The chemical problem at this site was to cover greasy side chains while also satisfying the charges and exposed backbone groups among them. The target, a YkgJ family cysteine cluster protein from Spirochaetota, offered that mixture across helices, strands and loops, and the binder was a 63-residue minibinder.

Target sequence: MMEALYSLCDRFSEFSVSSQWRSLLDLYLLIEKETTSFQQTYGVACPPGCGTCCEHFVPELTELEASMIGAYLLFVKQDPSVLARLDAYEASSGTCPLYNPDSPYHCTVYPVRGMICRLFGACPSEDKFGNPIFRKCKYNTDVQSPVLLDAKDFGTGAAVVTTMRKLSVQFSALEPLAATLPIADAVMRSLSRLQFIAAHMGSDSHDDDNGGSDPLVPTPTPLAS

Starting binder: GGETPEERAQRRQLFRLARQTARRDYPELDFNPDPEAEVDDLEAPGLELFEEAMDYYERKANQ

Predicted starting complex, target first:
């Protein structure tokens, strides 16, 4: 799956968004590693089959997050029923439009899900002294609160080295804070732009060395000769 | 005032995570009571830490 996403970035190499997507995917890989290690170390992983966040919470996304989802839907998943569902979605429903209870991860776009969907119940914050603290997911009733963190687990050479604050520093470097929209609106806006780019990119990639008026090879003297 | 653009971007991103966590945990709160509020006004003004924002929203939910 990640190979397909990085290959997608390569296909857009002429556009500045390609480097932003690559950096976002690199950050998502780091988050996966750090949150998995944290959840294993402290026994706070979500129960198997828990879809509660997707069922009862509608994320808000930045433009960068939404554009990665839009590109995944258009060029990797390519399922028109998902696009129709997003277009018809009613914001008042309270359920994420990409919630899929029949999938093992309950998310139609799991590999490219937004930042908050990766961090709920999986990432510590910091107190005013910079010490790591953790607020558990309220839906994980098998986990007793408070969860006590050992500072040794967050030092040099430790399995867990990140916090909400450190990730926010990294993400803000990629996308200095932009407005957010509810996920359906954010993704639909990105799809419109991506479809326009794809239509022109297909035209450009077909004959990019032949703009129709090469001064050395005029239109009547094609390169085929 | 004394906040750099980079510091503002970092704070706004951190607050975005806290606000969404609070929306999940305290769904009864009205996170946009002013229909003319801008996105920046939806941050918890003056709050710089994730836990400060969560404590602020928790206190509001218990009023």
């Amino acid at each position: 799956m990640m190979e397909a996403l990085y290959s997608l970035c390569d296909r857009f190499s002429e556009f500045s968004v390609s480097s932003q997507w690559r950096s976002l995917l690199d950050l998502y890989l780091l988050i996966e590693k750090e949150t998995t290690s944290f959840q294993q170390t402290y026994g706070v992983a979500c129960p198997p089959g828990c879809g509660t966040c997707c069922e009862h919470f509608v994320p808000e996304l930045t433009e960068l997050e939404a554009s990665m989802i839009g590109a995944y839907l258009l060029f990797v998943k390519q399922d028109p029923s998902v696009l129709a569902r997003l277009d018809a979605y009613e914001a008042s429903s309270g359920t994420c439009p990409l919630y899929n209870p029949d999938s093992p991860y309950h998310c139609t776009v799991y590999p490219v899900r937004g930042m908050i969907c990766r961090l709920f119940g999986a990432c510590p914050s910091e107190d005013k002294f910079g010490n790591p603290i953790f607020r558990k997911c309220k839906y994980n009733t098998d986990v007793q609160s408070p969860v006590l963190l050992d500072a040794k687990d967050f030092g040099t050479g430790a399995a867990v080295v990140t916090t909400m604050r450190k990730l926010s520093v990294q993400f803000s470097a990629l996308e200095p804070l932009a407005a957010t929209l509810p996920i359906a609106d954010a993704v639909m806006r990105s799809l419109s732009r991506l479809q326009f780019i794809a239509a022109h990119m297909g035209s450009d990639s077909h004959d990019d060395d032949n703009g129709g008026s090469d001064p050395l090879v005029p239109t009547p003297t094609p390169l085929a000769s | 005032g004394g906040e750099t653009p980079e510091e503002r971007a970092q704070r706004r991103q951190l607050f975005r995570l806290a606000r969404q966590t609070a929306r999940r945990d305290y769904p009864e709160l009205d996170f946009n009571p002013d229909p003319e509020a801008e996105v920046d006004d939806l941050e918890a003004p003056g709050l710089e830490l994730f836990e400060e924002a969560m404590d602020y929203y928790e206190r509001k939910a218990n009023q």

In the starting model, binder helix 1 ran from target P176, past M164 and the acidic E60, to the aromatic F57 and F120. Binder helix 3 met target S125, I133 and R135. All structures and changes in binding came from computer prediction, and nothing was measured at the bench. Each round made one replacement in the incumbent, the best binder up to that point.

## Round 1: D25→E

With D25→E, predicted binding was weaker. Binder D25, in helix 1, had hydrogen bonded through its backbone to target K138, whereas glutamate only grazed that lysine. Binder L17 also lost contact with target M164. Since the charge was unchanged, the extra methylene was probably a poor fit.

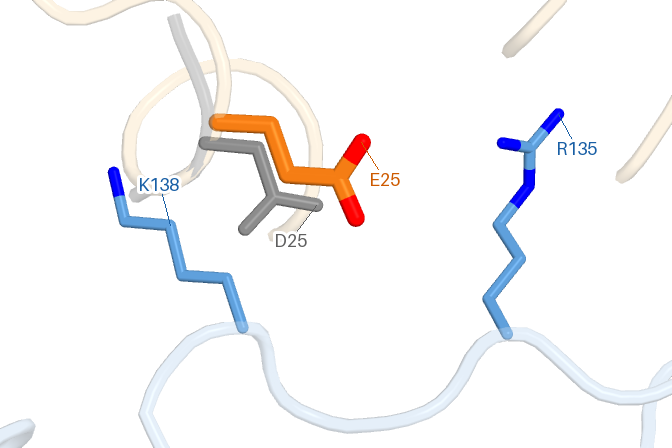
D25→E near target R135 and K138, with the old side chain in gray, the new one in orange and target residues in blue. The close-ups each come from a single predicted structure, whose polar contacts are dashed; some don't hold up in repeat predictions, and the text doesn't count them.

## Round 2: A9→T

The modelled interface deteriorated after A9→T. In binder helix 1, threonine kept alanine's contact with target P176 and added S172. Binder E58 gained a salt bridge to target R135, but binder L17 came away from target M164. Threonine's branched side chain suits a helix less well than alanine's methyl, which may have outweighed the gains.

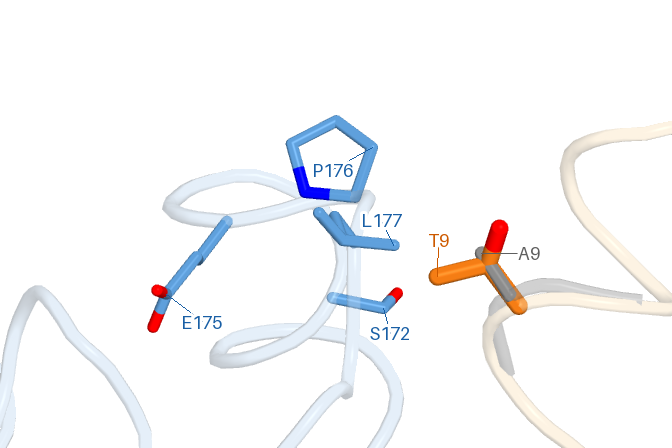
A9→T beside target S172, E175, P176 and L177.

## Round 3: P27→D

P27→D made predicted binding much weaker. This binder loop proline had hardly reached target K138, yet without it the binder could not be placed reliably. Direct contacts did not explain the loss. Proline restricts the backbone, so it may have helped shape the loop after helix 1.

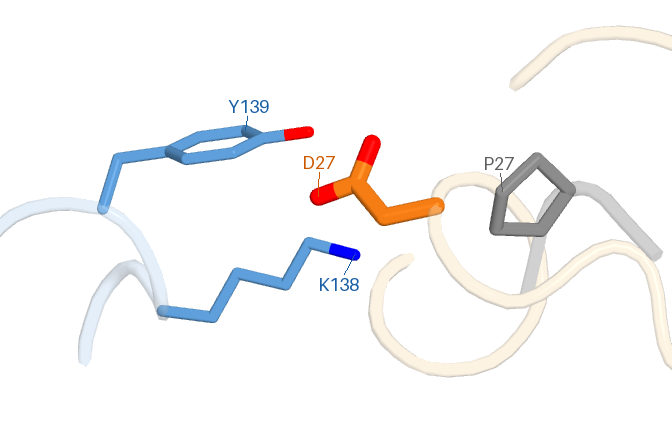
P27→D overlaid on the incumbent's pose, near target K138 and Y139.

## Round 4: R24→K

R24→K caused a large deterioration in the modelled interface. The helix 1 arginine had rested against target F57, F120, C137 and Y139, with its backbone hydrogen bonded to K138. Lysine kept both phenylalanines and reached target C53 but lost the rest. Elsewhere, binder L17 left target M164, binder T21 met target F120, and binder E58 took over from D55 at target R135. Positive charge alone was apparently insufficient, perhaps because arginine's flat guanidinium suited the aromatic surroundings.

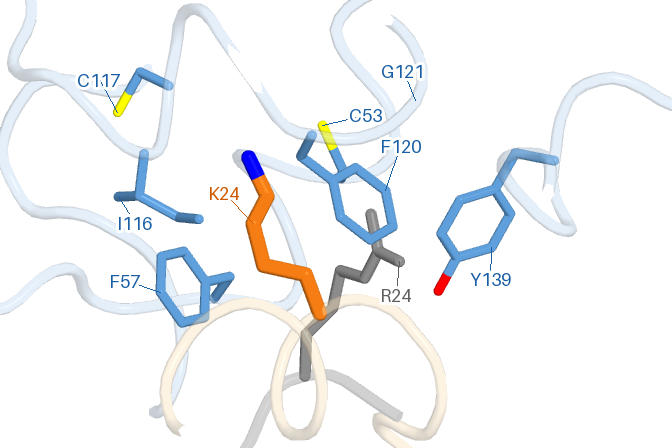
R24→K among target C53, F57, F120 and Y139.

## Round 5: Q10→M

Predicted binding fell sharply with Q10→M. Glutamine in binder helix 1 had lain against target V169, while methionine met I116 in a shifted pose. The salt bridge from binder R23 to target E60 was among the contacts lost. The greasier side chain may have favored another patch at the expense of the wider interface.

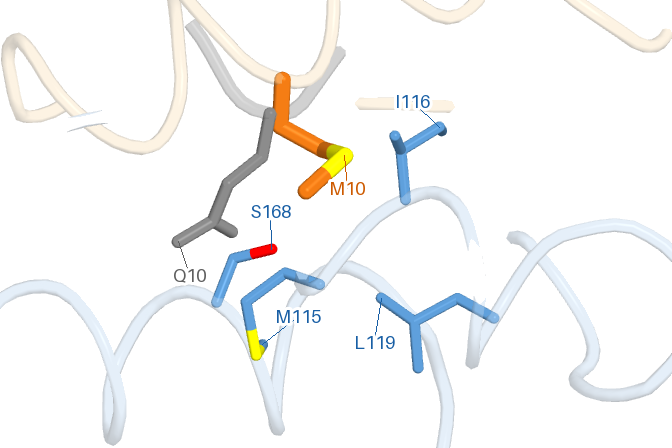
Q10→M near target M115, I116 and L119, with the old binder overlaid on the new pose.

## Round 6: E51→D

E51→D left the modelled interface far worse. From binder helix 3, glutamate had hydrogen bonded to target S125, leaned on I133 and formed a salt bridge with R135. The aspartate variant had no dependable placement. A side chain one carbon shorter probably could not span all three partners.

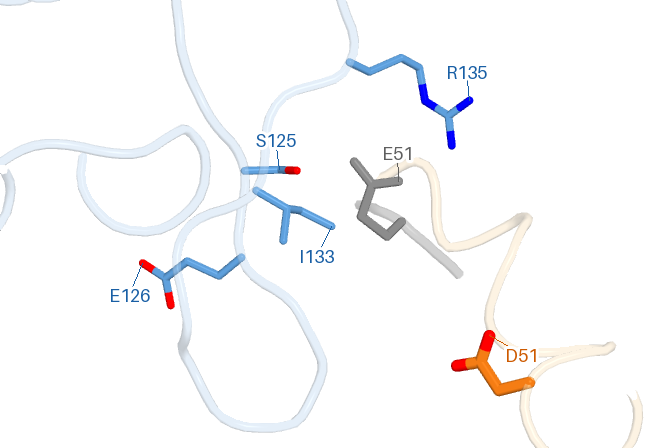
E51→D superimposed on the incumbent's pose, with target S125, I133 and R135.

## Round 7: Q20→W

After Q20→W, predicted binding was far weaker. The helix 1 glutamine had touched target F57, E60 and I116 and hydrogen bonded to the E60 backbone. Tryptophan kept those neighbors and added target V58, P59 and F120, but the hydrogen bond disappeared. Broader coverage seemed a poor trade for a well-placed amide.

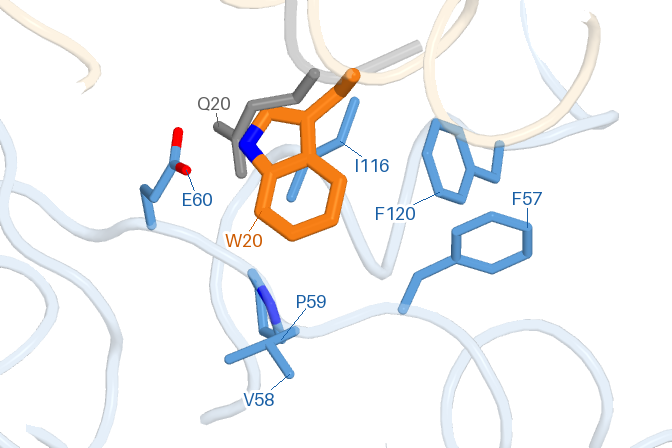
Q20→W against target F57, V58, P59, E60, I116 and F120.

## Round 8: F50→Y

The modelled interface deteriorated badly with F50→Y. Phenylalanine in binder helix 3 had sat against target S125 and M164, but the binder moved and tyrosine met F120 instead. Contacts with target P176 and K128 went, as did binder R24's hydrogen bond to target K138. Burying a hydroxyl without a partner is costly, which could explain the move.

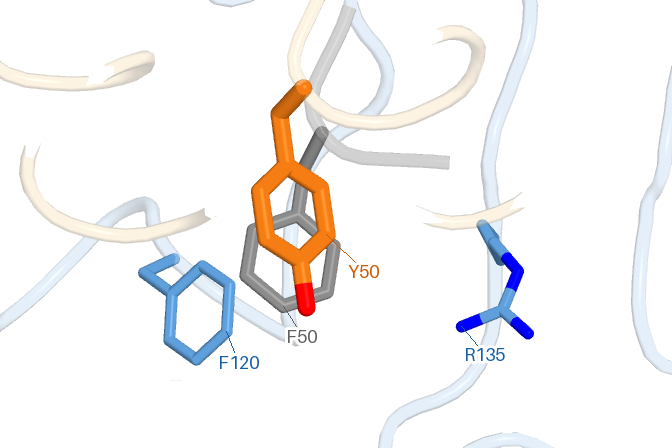
F50→Y near target F120 and R135, with the old binder superimposed on the new pose.

## Round 9: L49→F

L49→F gave much weaker predicted binding. The binder loop leucine had rested on target K128, whose long hydrocarbon stem can support nonpolar packing. Phenylalanine only brushed target E60 in an altered pose, and binder helix 1 lost contacts with target T180, M164 and C137. The rigid ring may not have fitted where leucine did.

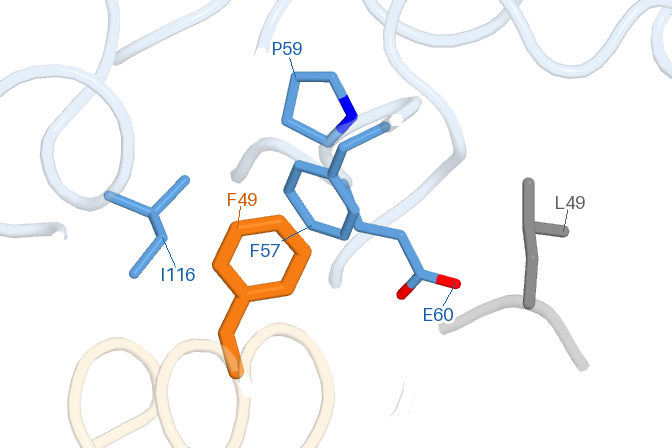
L49→F near target F57, P59 and E60, with the old binder placed on the new pose.

## Round 10: D25→N

With D25→N, the modelled interface became far poorer. The binder had no reliable docking position, so the fate of its backbone hydrogen bond to target K138 could not be read. Asparagine has nearly aspartate's shape without its charge. Taken with round 1, this suggested that both charge and short length mattered.

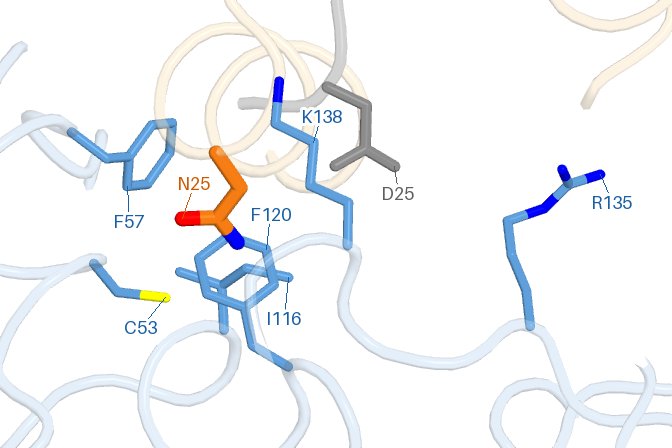
D25→N overlaid on the incumbent's pose, with target F57, F120, R135 and K138.

## Round 11: Q13→I

Q13→I made predicted binding stronger, and this variant became the incumbent. Isoleucine in binder helix 1 touched the same target residues as glutamine had: S168, F171 and S172. Farther away, binder P35 met target E60, while binder E36 reached target A179 and hydrogen bonded to the backbone of target T180. A nonpolar side chain plausibly suited the F171 surface better and let helix 2 settle against the target.

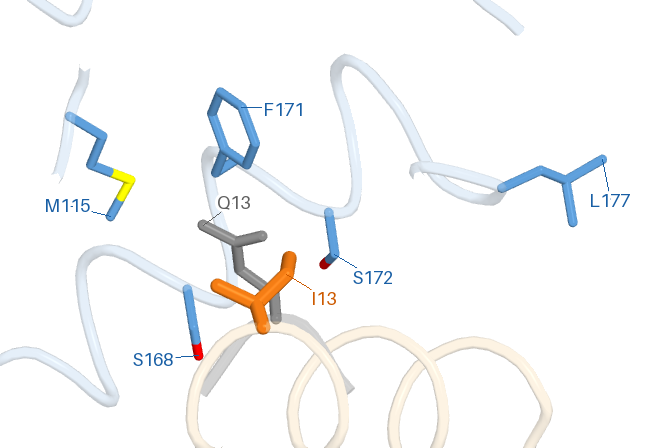
Q13→I beside target S168, F171 and S172.

## Round 12: D25→N

D25→N, now on the incumbent carrying I13, again weakened predicted binding greatly. Here aspartate had only skimmed target K138, whereas asparagine lay against it and made a backbone hydrogen bond. However, the pose changed: binder R23 lost target F57 and V58, and binder R24 lost its hydrogen bond to target K138. The aspartate seemed to matter more for positioning its neighbors than for its own contacts.

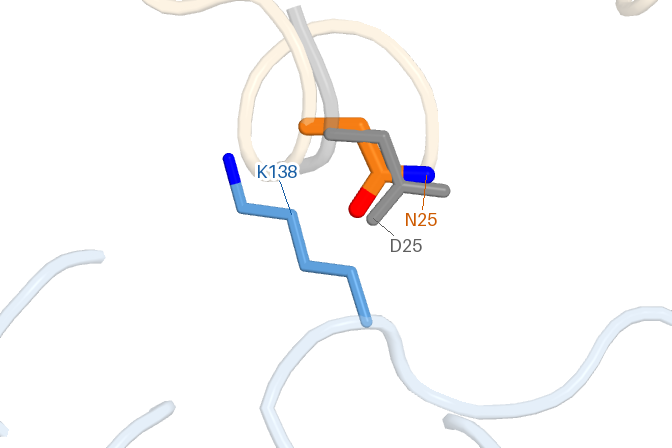
D25→N next to target K138.

## Round 13: Q20→R

The modelled interface deteriorated severely after Q20→R. Binder Q20 had still been tucked against target F57, E60 and I116, and the arginine variant gave no trustworthy pose. A nearby target glutamate did not guarantee a home for a cation, possibly because glutamine's hydrogen bond was to its backbone and binder R19 and R23 already lay near its carboxylate.

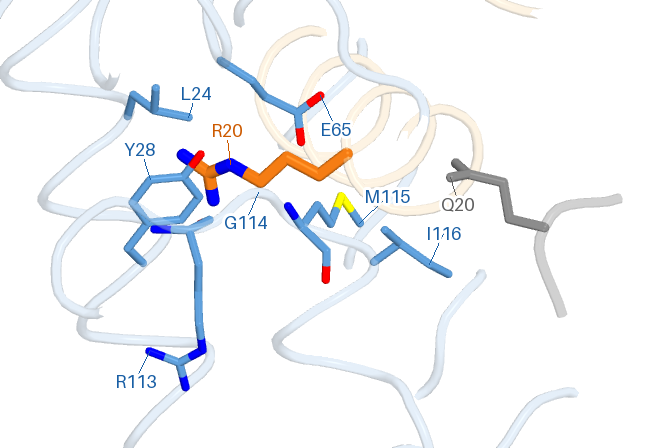
Q20→R placed on the incumbent's pose, with target E65, R113, M115 and I116.

## Round 14: Q20→K

Predicted binding was also far weaker with Q20→K. The binder's placement was too uncertain to assign new contacts. Aromatic and basic replacements had now both fared poorly here, suggesting that glutamine's size and neutral amide were well matched to the backbone of target E60.

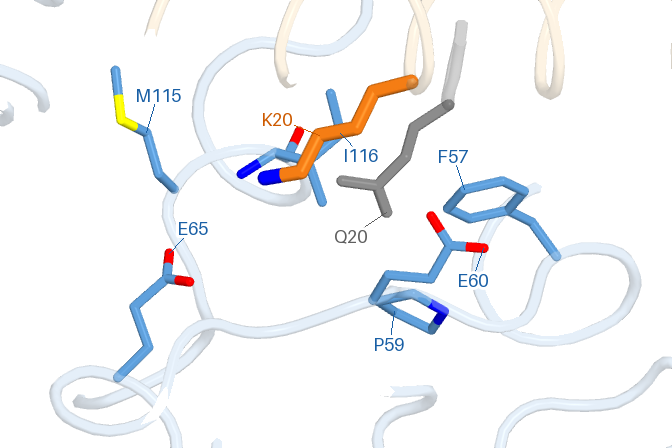
Q20→K overlaid on the incumbent's pose, near target F57, E60 and I116.

## Round 15: E52→W

E52→W left predicted binding essentially unchanged, and the incumbent stayed. The helix 3 glutamate had only a glancing contact with target K128, and tryptophan found no consistent partner. Binder L47 and E48 gained contacts with target R165 and D127, respectively, while binder L14 lost target S168. The position appeared too peripheral for a large ring to help.

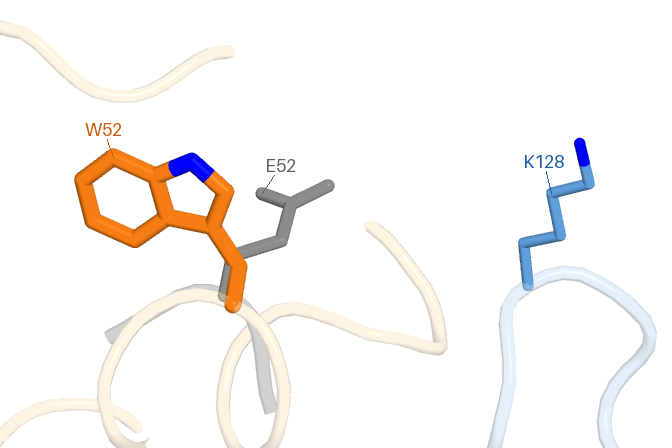
E52→W near target K128.

## Round 16: T21→F

The modelled interface improved with T21→F, which was carried forward alongside I13. Threonine in binder helix 1 had scarcely reached target I116 and F120, whereas phenylalanine pressed against both and against M164. Binder R16 also gained target A178. The ring probably filled an underused hydrophobic space, enough to offset losing binder E36's hydrogen bond to target T180 and binder D55's salt bridge to target R135.

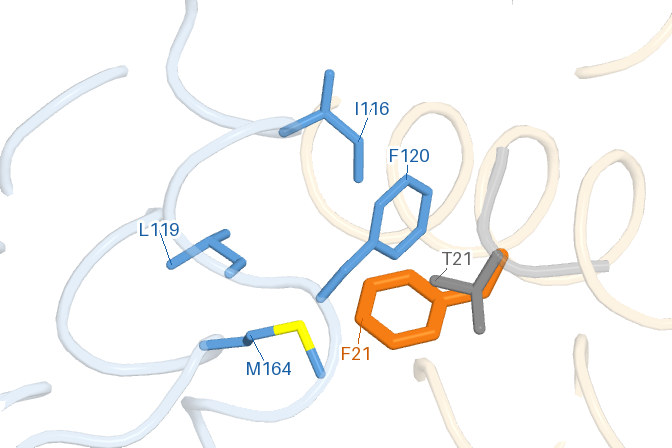
T21→F among target I116, L119, F120 and M164.

## Round 17: R24→F

R24→F resulted in weaker predicted binding and was not kept. Phenylalanine retained arginine's contacts with target F57, F120 and C137 and the backbone hydrogen bond to K138, and it added packing against C53, K138 and Y139. Yet binder Q10 lost target S168, and binder Q20 lost target F57. Local contacts alone did not explain the decline. Lysine had offered charge and phenylalanine a flat face, so arginine may have been favored for having both.

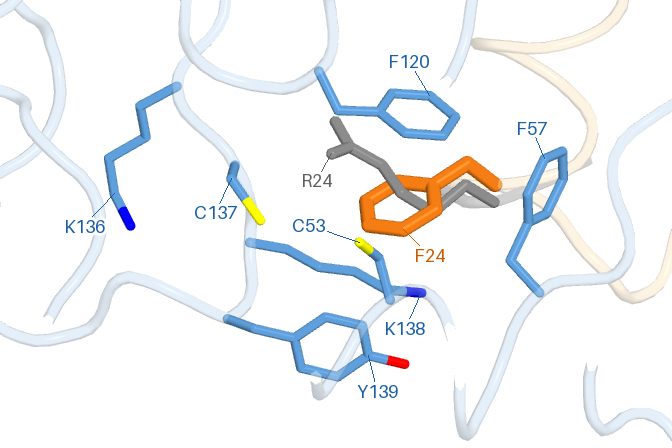
R24→F surrounded by target C53, F57, F120, C137, K138 and Y139.

## The resulting design

The best design overall carried Q13→I + T21→F. Its predicted binding was far stronger than the starting binder's, and its interface was modelled with confidence.

Final binder: GGETPEERAQRRILFRLARQFARRDYPELDFNPDPEAEVDDLEAPGLELFEEAMDYYERKANQ

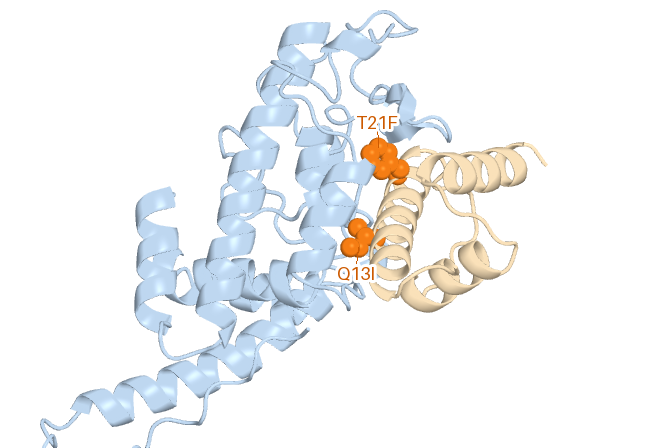
The final complex, with the target in pale blue, the binder in pale orange and the side chains from Q13→I + T21→F as orange spheres.

The predictions favored a hydrophobic face on binder helix 1: a branched aliphatic at 13 against target F171, leucines at 14 and 17 around target M164, and an aromatic at 21 against target I116, F120 and M164. Beside that face they favored specific polar residues, with binder Q20 bonding to the target E60 backbone and binder R24 lying against target F57 and F120. Binder R19 and R23 supplied salt bridges to target E60, although they, like the two leucines, were never varied.

On the other side of the interface, the models preferred binder L49 against target K128, an unsubstituted ring at binder F50 against target M164, and the full reach of binder E51 toward target S125 and R135. They also favored keeping binder A9, Q10, D25 and P27, even where direct contact was sparse. They argued against swapping interface residues merely because the charge matched, or trading a fitted polar group for bulk. Added hydrophobicity paid off in the predictions where it met a nonpolar target surface already within reach and left the central polar contacts in place.